Client: The target is small ubiquitin-related modifier 1-B from Xenopus laevis. Where does the minibinder sit on it?

Target sequence: MSDQEAKPSSEDLGDKKEGGDYIKLKVIGQDSSEIHFKVKMTTHLKKLKESYCQRQGVPMNSLRFLFEGQRISDHQTPKELGMEEEDVIEVYQEQTGG

Starting binder: VELKLPLDEDDDVIMYERLRANDGDTYLLWIYFYEKDGKYRYYLSLYDDEGNAELVHRGKADSPNEAYRYAQRYINQ

Folding the sequences together gives this model.
């Protein structure tokens, strides 16, 4: 009749569309730290930046966050930036005038 | 394994990272902000020999850094 497996191709869950709106982003600091975030595609990335700064114990304005070489603004979202699962955000020290 | 996502919250952010204890065990720390009480909730799961993660500790904190410090103390007691 059929194999022992009625669905050998398994419901392809690779795209995660059934799991809702969240994607995983990797935030990599200059100290080689790697902190992962799950955020909604519509989340304002200010919340990610704040959470990261609070985890690191530094002020919000002390770091800049880059996606594909471009600075992330507070009101931008993963959807607006075209982010996908497992995308990387790089963190750098903000230069202060001095 | 599914993360327990905060329900009914727009703009929720879930932060997580792996922690290695001094004895070599690996834990998964995840932290999110619970708006109803204005506190961060954190959870620690321990990876077993089969790669499954089992929740072994949870708590509350006033910041993600504080949650991280509590987690470090727990895994290295």
């Amino acid at each position: 009749m059929s194999d022992q497996e009625a669905k050998p191709s398994s419901e392809d869950l690779g795209d995660k569309k059934e799991g809702g709106d969240y994607i995983k982003l990797k935030v990599i600091g200059q100290d080689s730290s790697e902190i992962h975030f799950k955020v909604k595609m519509t989340t304002h990335l200010k919340k990610l930046k704040e959470s990261y700064c609070q985890r690191q114990g530094v002020p919000m304005n002390s770091l800049r966050f880059l996606f594909e070489g471009q600075r992330i603004s507070d009101h931008q979202t993963p959807k607006e930036l075209g982010m996908e699962e497992e995308d990387v955000i790089e963190v750098y020290q903000e230069q202060t005038g001095g | 394994v599914e993360l327990k996502l905060p329900l009914d919250e727009d703009d929720d952010v879930i932060m997580y990272e792996r922690l290695r204890a001094n004895d070599g065990d690996t834990y998964l720390l995840w932290i999110y902000f619970y708006e109803k009480d204005g506190k961060y909730r954190y959870y620690l799961s321990l990876y077993d020999d089969e790669g499954n993660a089992e929740l072994v500790h949870r708590g509350k904190a006033d910041s993600p850094n504080e949650a991280y410090r509590y987690a470090q103390r727990y895994i290295n007691q």

Consultant: Along an exposed strand and the neighbouring helix, where lysines and an arginine surround a hydrophobic groove. All structures and binding effects here are computed, not measured. The binder's first strand pairs with the backbone of target His36 and Lys38, setting binder Val13 and Met15 against target Phe37, while the binder's helix meets target Gln54 and Arg55.

Client: Round 1 makes the binder mutations Asp12→Asn, Tyr16→Gln and Tyr68→Gln. What happens?

Consultant: Loop residue Asp12 only grazes the target. Tyr16, in the first strand, lies against target Lys24, His36 and Lys38, and helical Tyr68 against target Arg55. The variant ranks lower than the start. Gln16 keeps the backbone pairing but loses target Lys24; Gln68 still reaches target Arg55. Lost aromatic surface may be responsible, though no mutation is isolated.

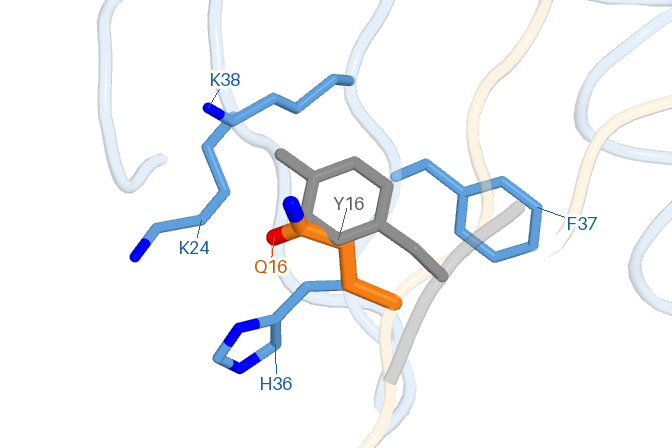
Binder Tyr16→Gln beside target Lys24, His36 and Lys38, with the old side chain gray, the new one orange and target residues blue. In every panel, a dashed line is a polar contact in that particular model; the text follows the consensus of the predictions, so the two can differ.

Client: What about Leu5→Pro and Val13→Asp in round 2?

Consultant: Leu5 sits in a loop with no lasting target contact, while Val13 nestles against target Phe37, Val39 and Lys47. Predicted binding is weaker. Asp13 forms a salt bridge with target Lys47 but gives up the packing, probably a poor trade in a hydrophobic spot.

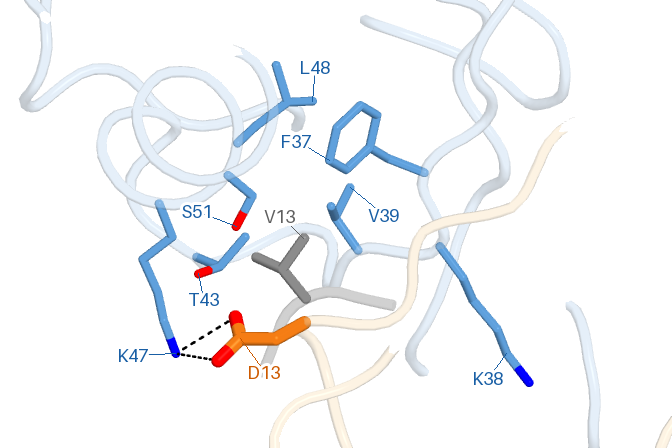
Binder Val13→Asp among target Phe37, Val39 and Lys47.

Client: Round 3 combines Pro6→Val, Tyr16→Ser and Tyr40→Asn.

Consultant: Loop residue Pro6 has no steady partner, Tyr16 covers the target strand, and Tyr40, in the third strand, hydrogen-bonds to target Gln54. The set is predicted to be neutral, so the start remains the running best. Ser16 retains only the backbone bond to target His36, and Asn40 merely brushes target Lys47. Neither ring appears essential.

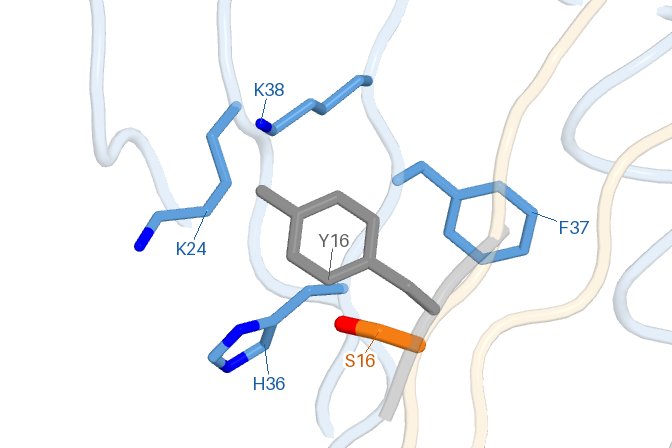
Binder Tyr16→Ser beside target Lys24, His36 and Lys38.

Client: And round 4, with Leu3→Trp, Glu17→Asp and Tyr68→Trp?

Consultant: Leu3 is off the interface. First-strand Glu17 makes a salt bridge with target Arg55, which Tyr68 also touches. The predicted effect is negative. Trp68 still meets the arginine, but Asp17 loses the bridge, plausibly because it is one carbon shorter. The bulkier ring could also contribute.

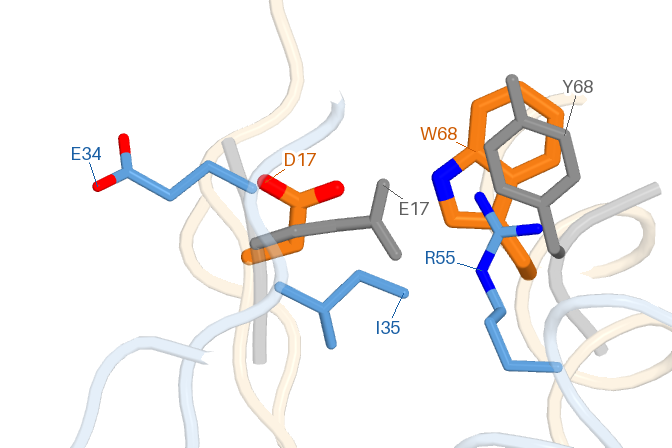
Binder Glu17→Asp and Tyr68→Trp near target Glu34, Ile35 and Arg55.

Client: Round 5 tries Tyr68→Glu alone.

Consultant: This replaces the ring resting on target Arg55, and the design ranks far lower than the start. Glu68 does form a salt bridge with that arginine. Presumably an exposed charge pair cannot replace a broad aromatic face, especially with binder Glu17 already supplying a countercharge.

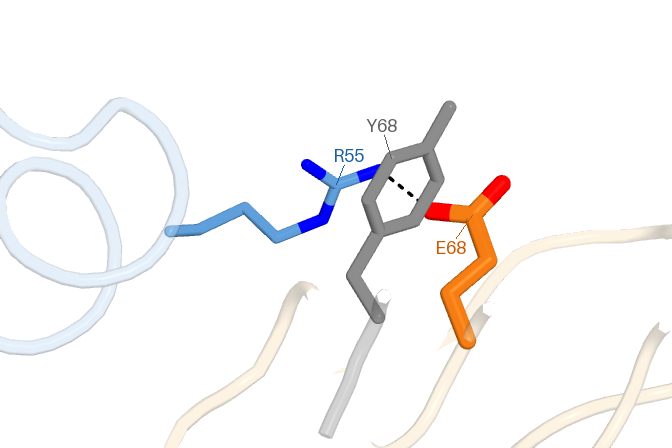
Binder Tyr68→Glu beside target Arg55.

Client: How do Arg18→Tyr, Trp30→Tyr and Ser63→Thr fare in round 6?

Consultant: They sit in the first strand, second strand and a loop, and none of the old residues steadily touches the target. The variant ranks higher and becomes the running best. Tyr18 now lies against target His36, while the other two remain unengaged. That contact, and one less positive charge near a basic site, make Tyr18 the likeliest contributor, though it is not tested alone.

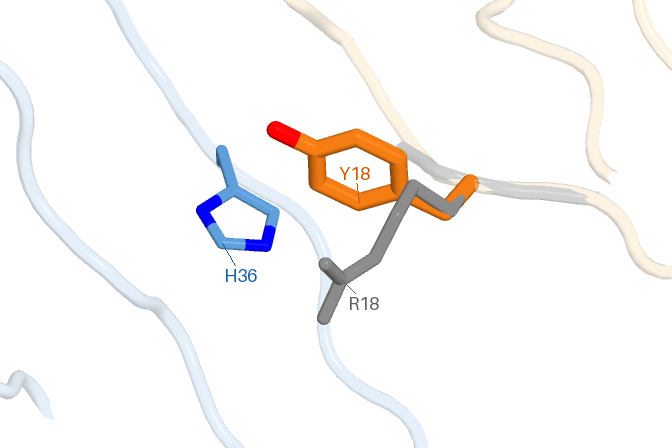
Binder Arg18→Tyr beside target His36, with the old binder laid onto the new pose.

Client: Round 7 makes Asn65→Leu.

Consultant: Asn65, in the helix, hydrogen-bonds to the backbone of target Arg55. Predicted binding is slightly stronger, and the mutation is carried forward. The pose shifts, and Leu65 leans on the same arginine, whose long hydrocarbon stem may suit a nonpolar neighbour.

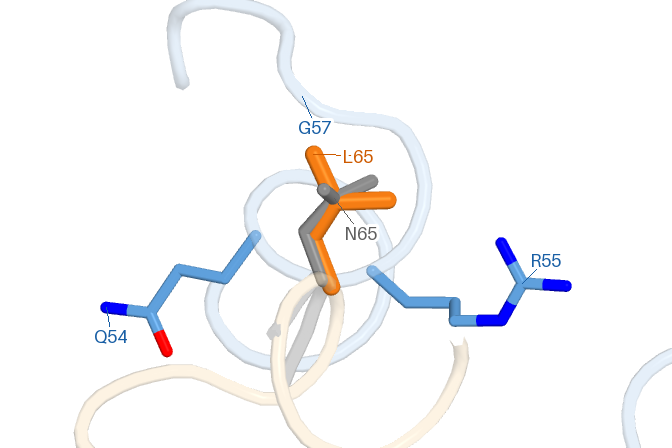
Binder Asn65→Leu near target Gln54, Arg55 and Gly57, with the old binder laid onto the new pose.

Client: What does the reversal Tyr30→Trp do in round 8?

Consultant: Tyr30 has no regular contact with the target. The ranking is essentially unchanged, so tyrosine stays. The pose moves, but Trp30 finds no partner either, suggesting this position contributes little to the gain in round 6.

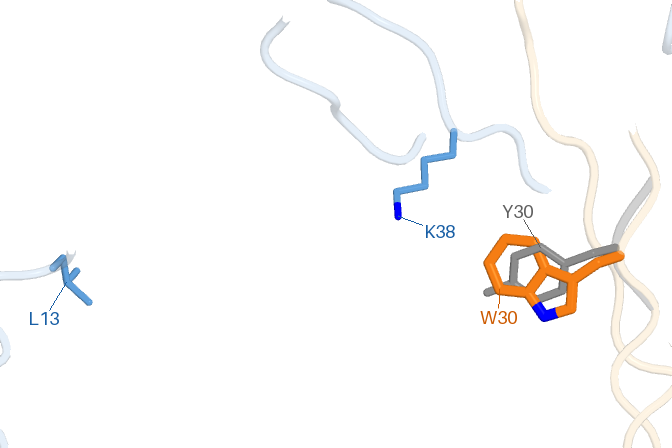
Binder Tyr30→Trp near target Leu13 and Lys38.

Client: Round 9 is Asp10→Met.

Consultant: Asp10, in the loop before the first strand, hydrogen-bonds through its backbone to target Thr43. The mutation is predicted to be neutral and is not kept. In a shifted pose, Met10 holds no steady contact, while binder Asp12 pairs with the backbone of target Lys40. Gains and losses may cancel.

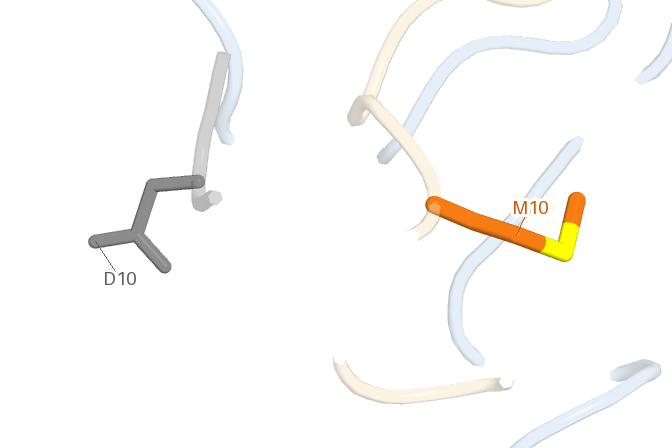
Binder Asp10→Met, with the old binder laid onto the new pose and no target residue close enough to draw.

Client: And Asp10→Met, Asp11→Pro and Pro64→Ala in round 10?

Consultant: Asp10 bonds to target Thr43, and Asp11 to the backbone of target His44. Pro64, at the start of the helix, rests on target Gln54 and Arg55. The variant ranks level with the running best, which stands. The pose shifts, and the backbones of Met10 and Pro11 bond to target Lys40 and Tyr22, respectively. Ala64 keeps the packing and adds a backbone bond to target Gln54, while binder Tyr40 loses its bond there. These changes could offset one another.

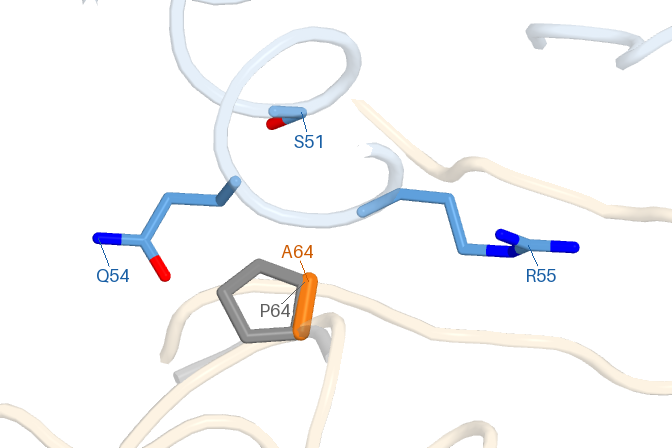
Binder Pro64→Ala near target Ser51, Gln54 and Arg55.

Client: Round 11 pairs Asp49→Glu with Pro64→Ala.

Consultant: Asp49 lies in a loop off the interface, and Pro64 touches the target helix as before. Predicted binding hardly changes, and neither mutation is adopted. Ala64 still meets target Gln54 and Arg55 in a shifted pose, so alanine seems an adequate substitute in this setting.

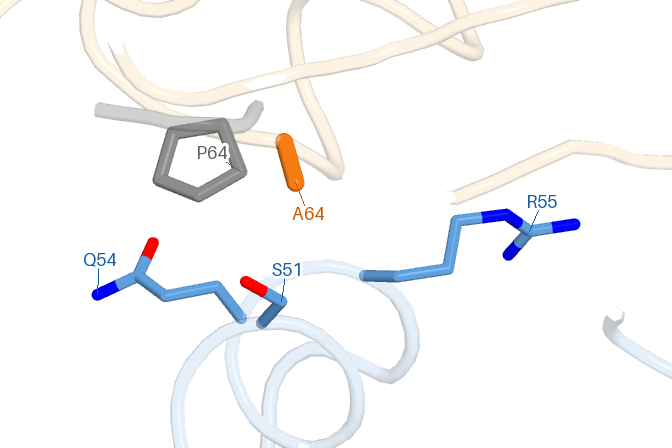
Binder Pro64→Ala beside target Ser51, Gln54 and Arg55.

Client: What of Glu2→Lys, Lys4→Arg and Tyr30→Ser in round 12?

Consultant: Glu2 only skims target Glu11, and the other two lack stable contacts. The predicted effect is slightly negative. The pose shifts and Ser30 hydrogen-bonds to the backbone of target Asp12 and Leu13, while Lys2 and Arg4 stay free. The contacts do not clearly explain the decline.

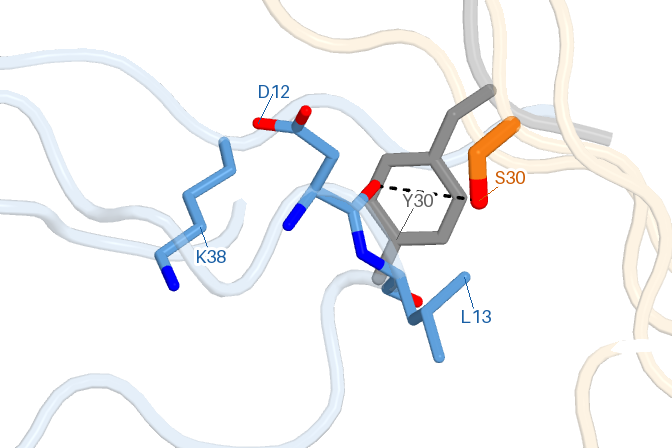
Binder Tyr30→Ser near target Asp12, Leu13 and Lys38.

Client: Round 13 makes Asp10→Met and Asp11→Pro.

Consultant: In the running best, these aspartates bond to target Thr43 and His44. The variant is expected to be a stronger binder and takes its place. With the pose shifted, Met10 lies against target Tyr22 and bonds through its backbone to target Lys40. The Pro11 backbone bonds to target Tyr22, and binder Asp12 gains backbone pairing and a salt bridge with target Lys40. Since Met10 alone is neutral, proline probably shapes the loop, perhaps in cooperation with it. Round 10 differs only by Ala64, which apparently cancels this gain.

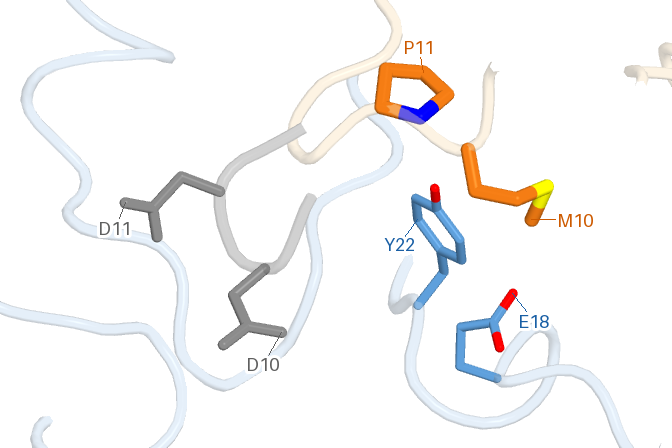
Binder Asp10→Met and Asp11→Pro near target Glu18 and Tyr22, with the old binder laid onto the new pose.

Client: How about Lys4→Glu, Met10→Leu and Leu28→Val in round 14?

Consultant: Met10 touches target Tyr22 and Lys40; Lys4 and second-strand Leu28 have no steady target partner. The set is predicted to be slightly beneficial and is kept. Leu10 preserves the backbone bond to target Lys40 and settles against target Gly19. A better loop fit or a more negative binder might help, but the effects cannot be separated.

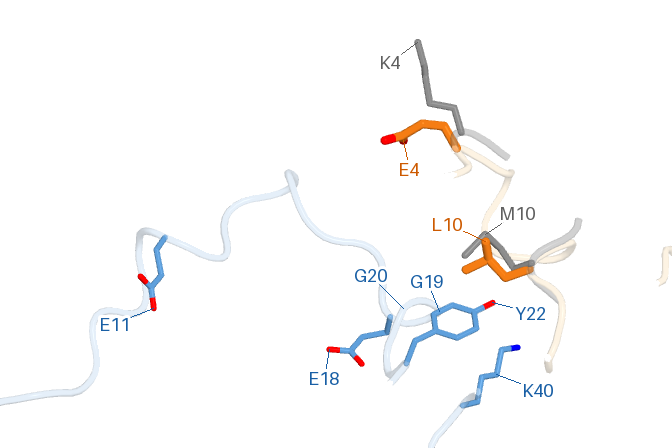
Binder Met10→Leu and Lys4→Glu with target Gly19, Tyr22 and Lys40.

Client: Which design is best overall?

Consultant: The one from round 14, which ranks far higher than the start. It carries Lys4→Glu, Asp10→Leu, Asp11→Pro, Arg18→Tyr, Leu28→Val, Trp30→Tyr, Ser63→Thr and Asn65→Leu.

Final binder: VELELPLDELPDVIMYEYLRANDGDTYVLYIYFYEKDGKYRYYLSLYDDEGNAELVHRGKADTPLEAYRYAQRYINQ

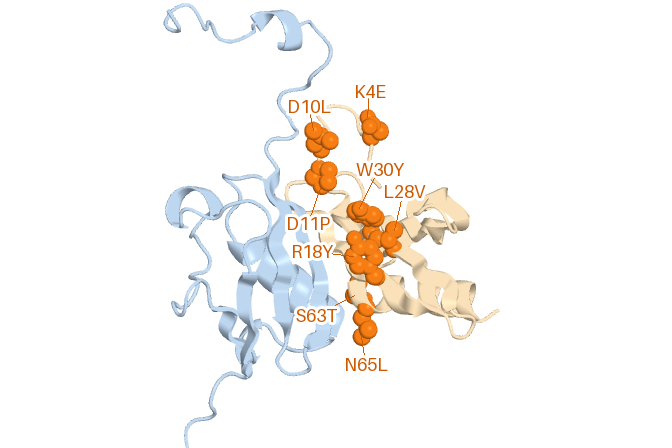
The final complex, with the target pale blue, the binder pale orange and side chains that differ from the start as orange spheres.

Client: So what does this target want from a binder?

Consultant: The predictions favor a strand whose backbone, at binder positions 12, 14 and 16, pairs with target Lys40, Lys38 and His36. Hydrophobic Val13 and Met15 fill the groove at target Phe37, and Tyr18 probably helps at target His36. In the preceding loop, they favor Pro11 beside leucine or methionine at position 10.

Around target Arg55, they favor Glu17 for charge and Pro64, Leu65 and especially Tyr68 for packing. Binder Asp12 and Glu35 offer acidic partners to the target's lysines, while the side chains at binder positions 16 and 40 appear more forgiving.

Avoid trading packing for a salt bridge at binder position 68, and probably at 13. Be wary, too, of shortening Glu17, or of replacing Pro64 once Pro11 is in place.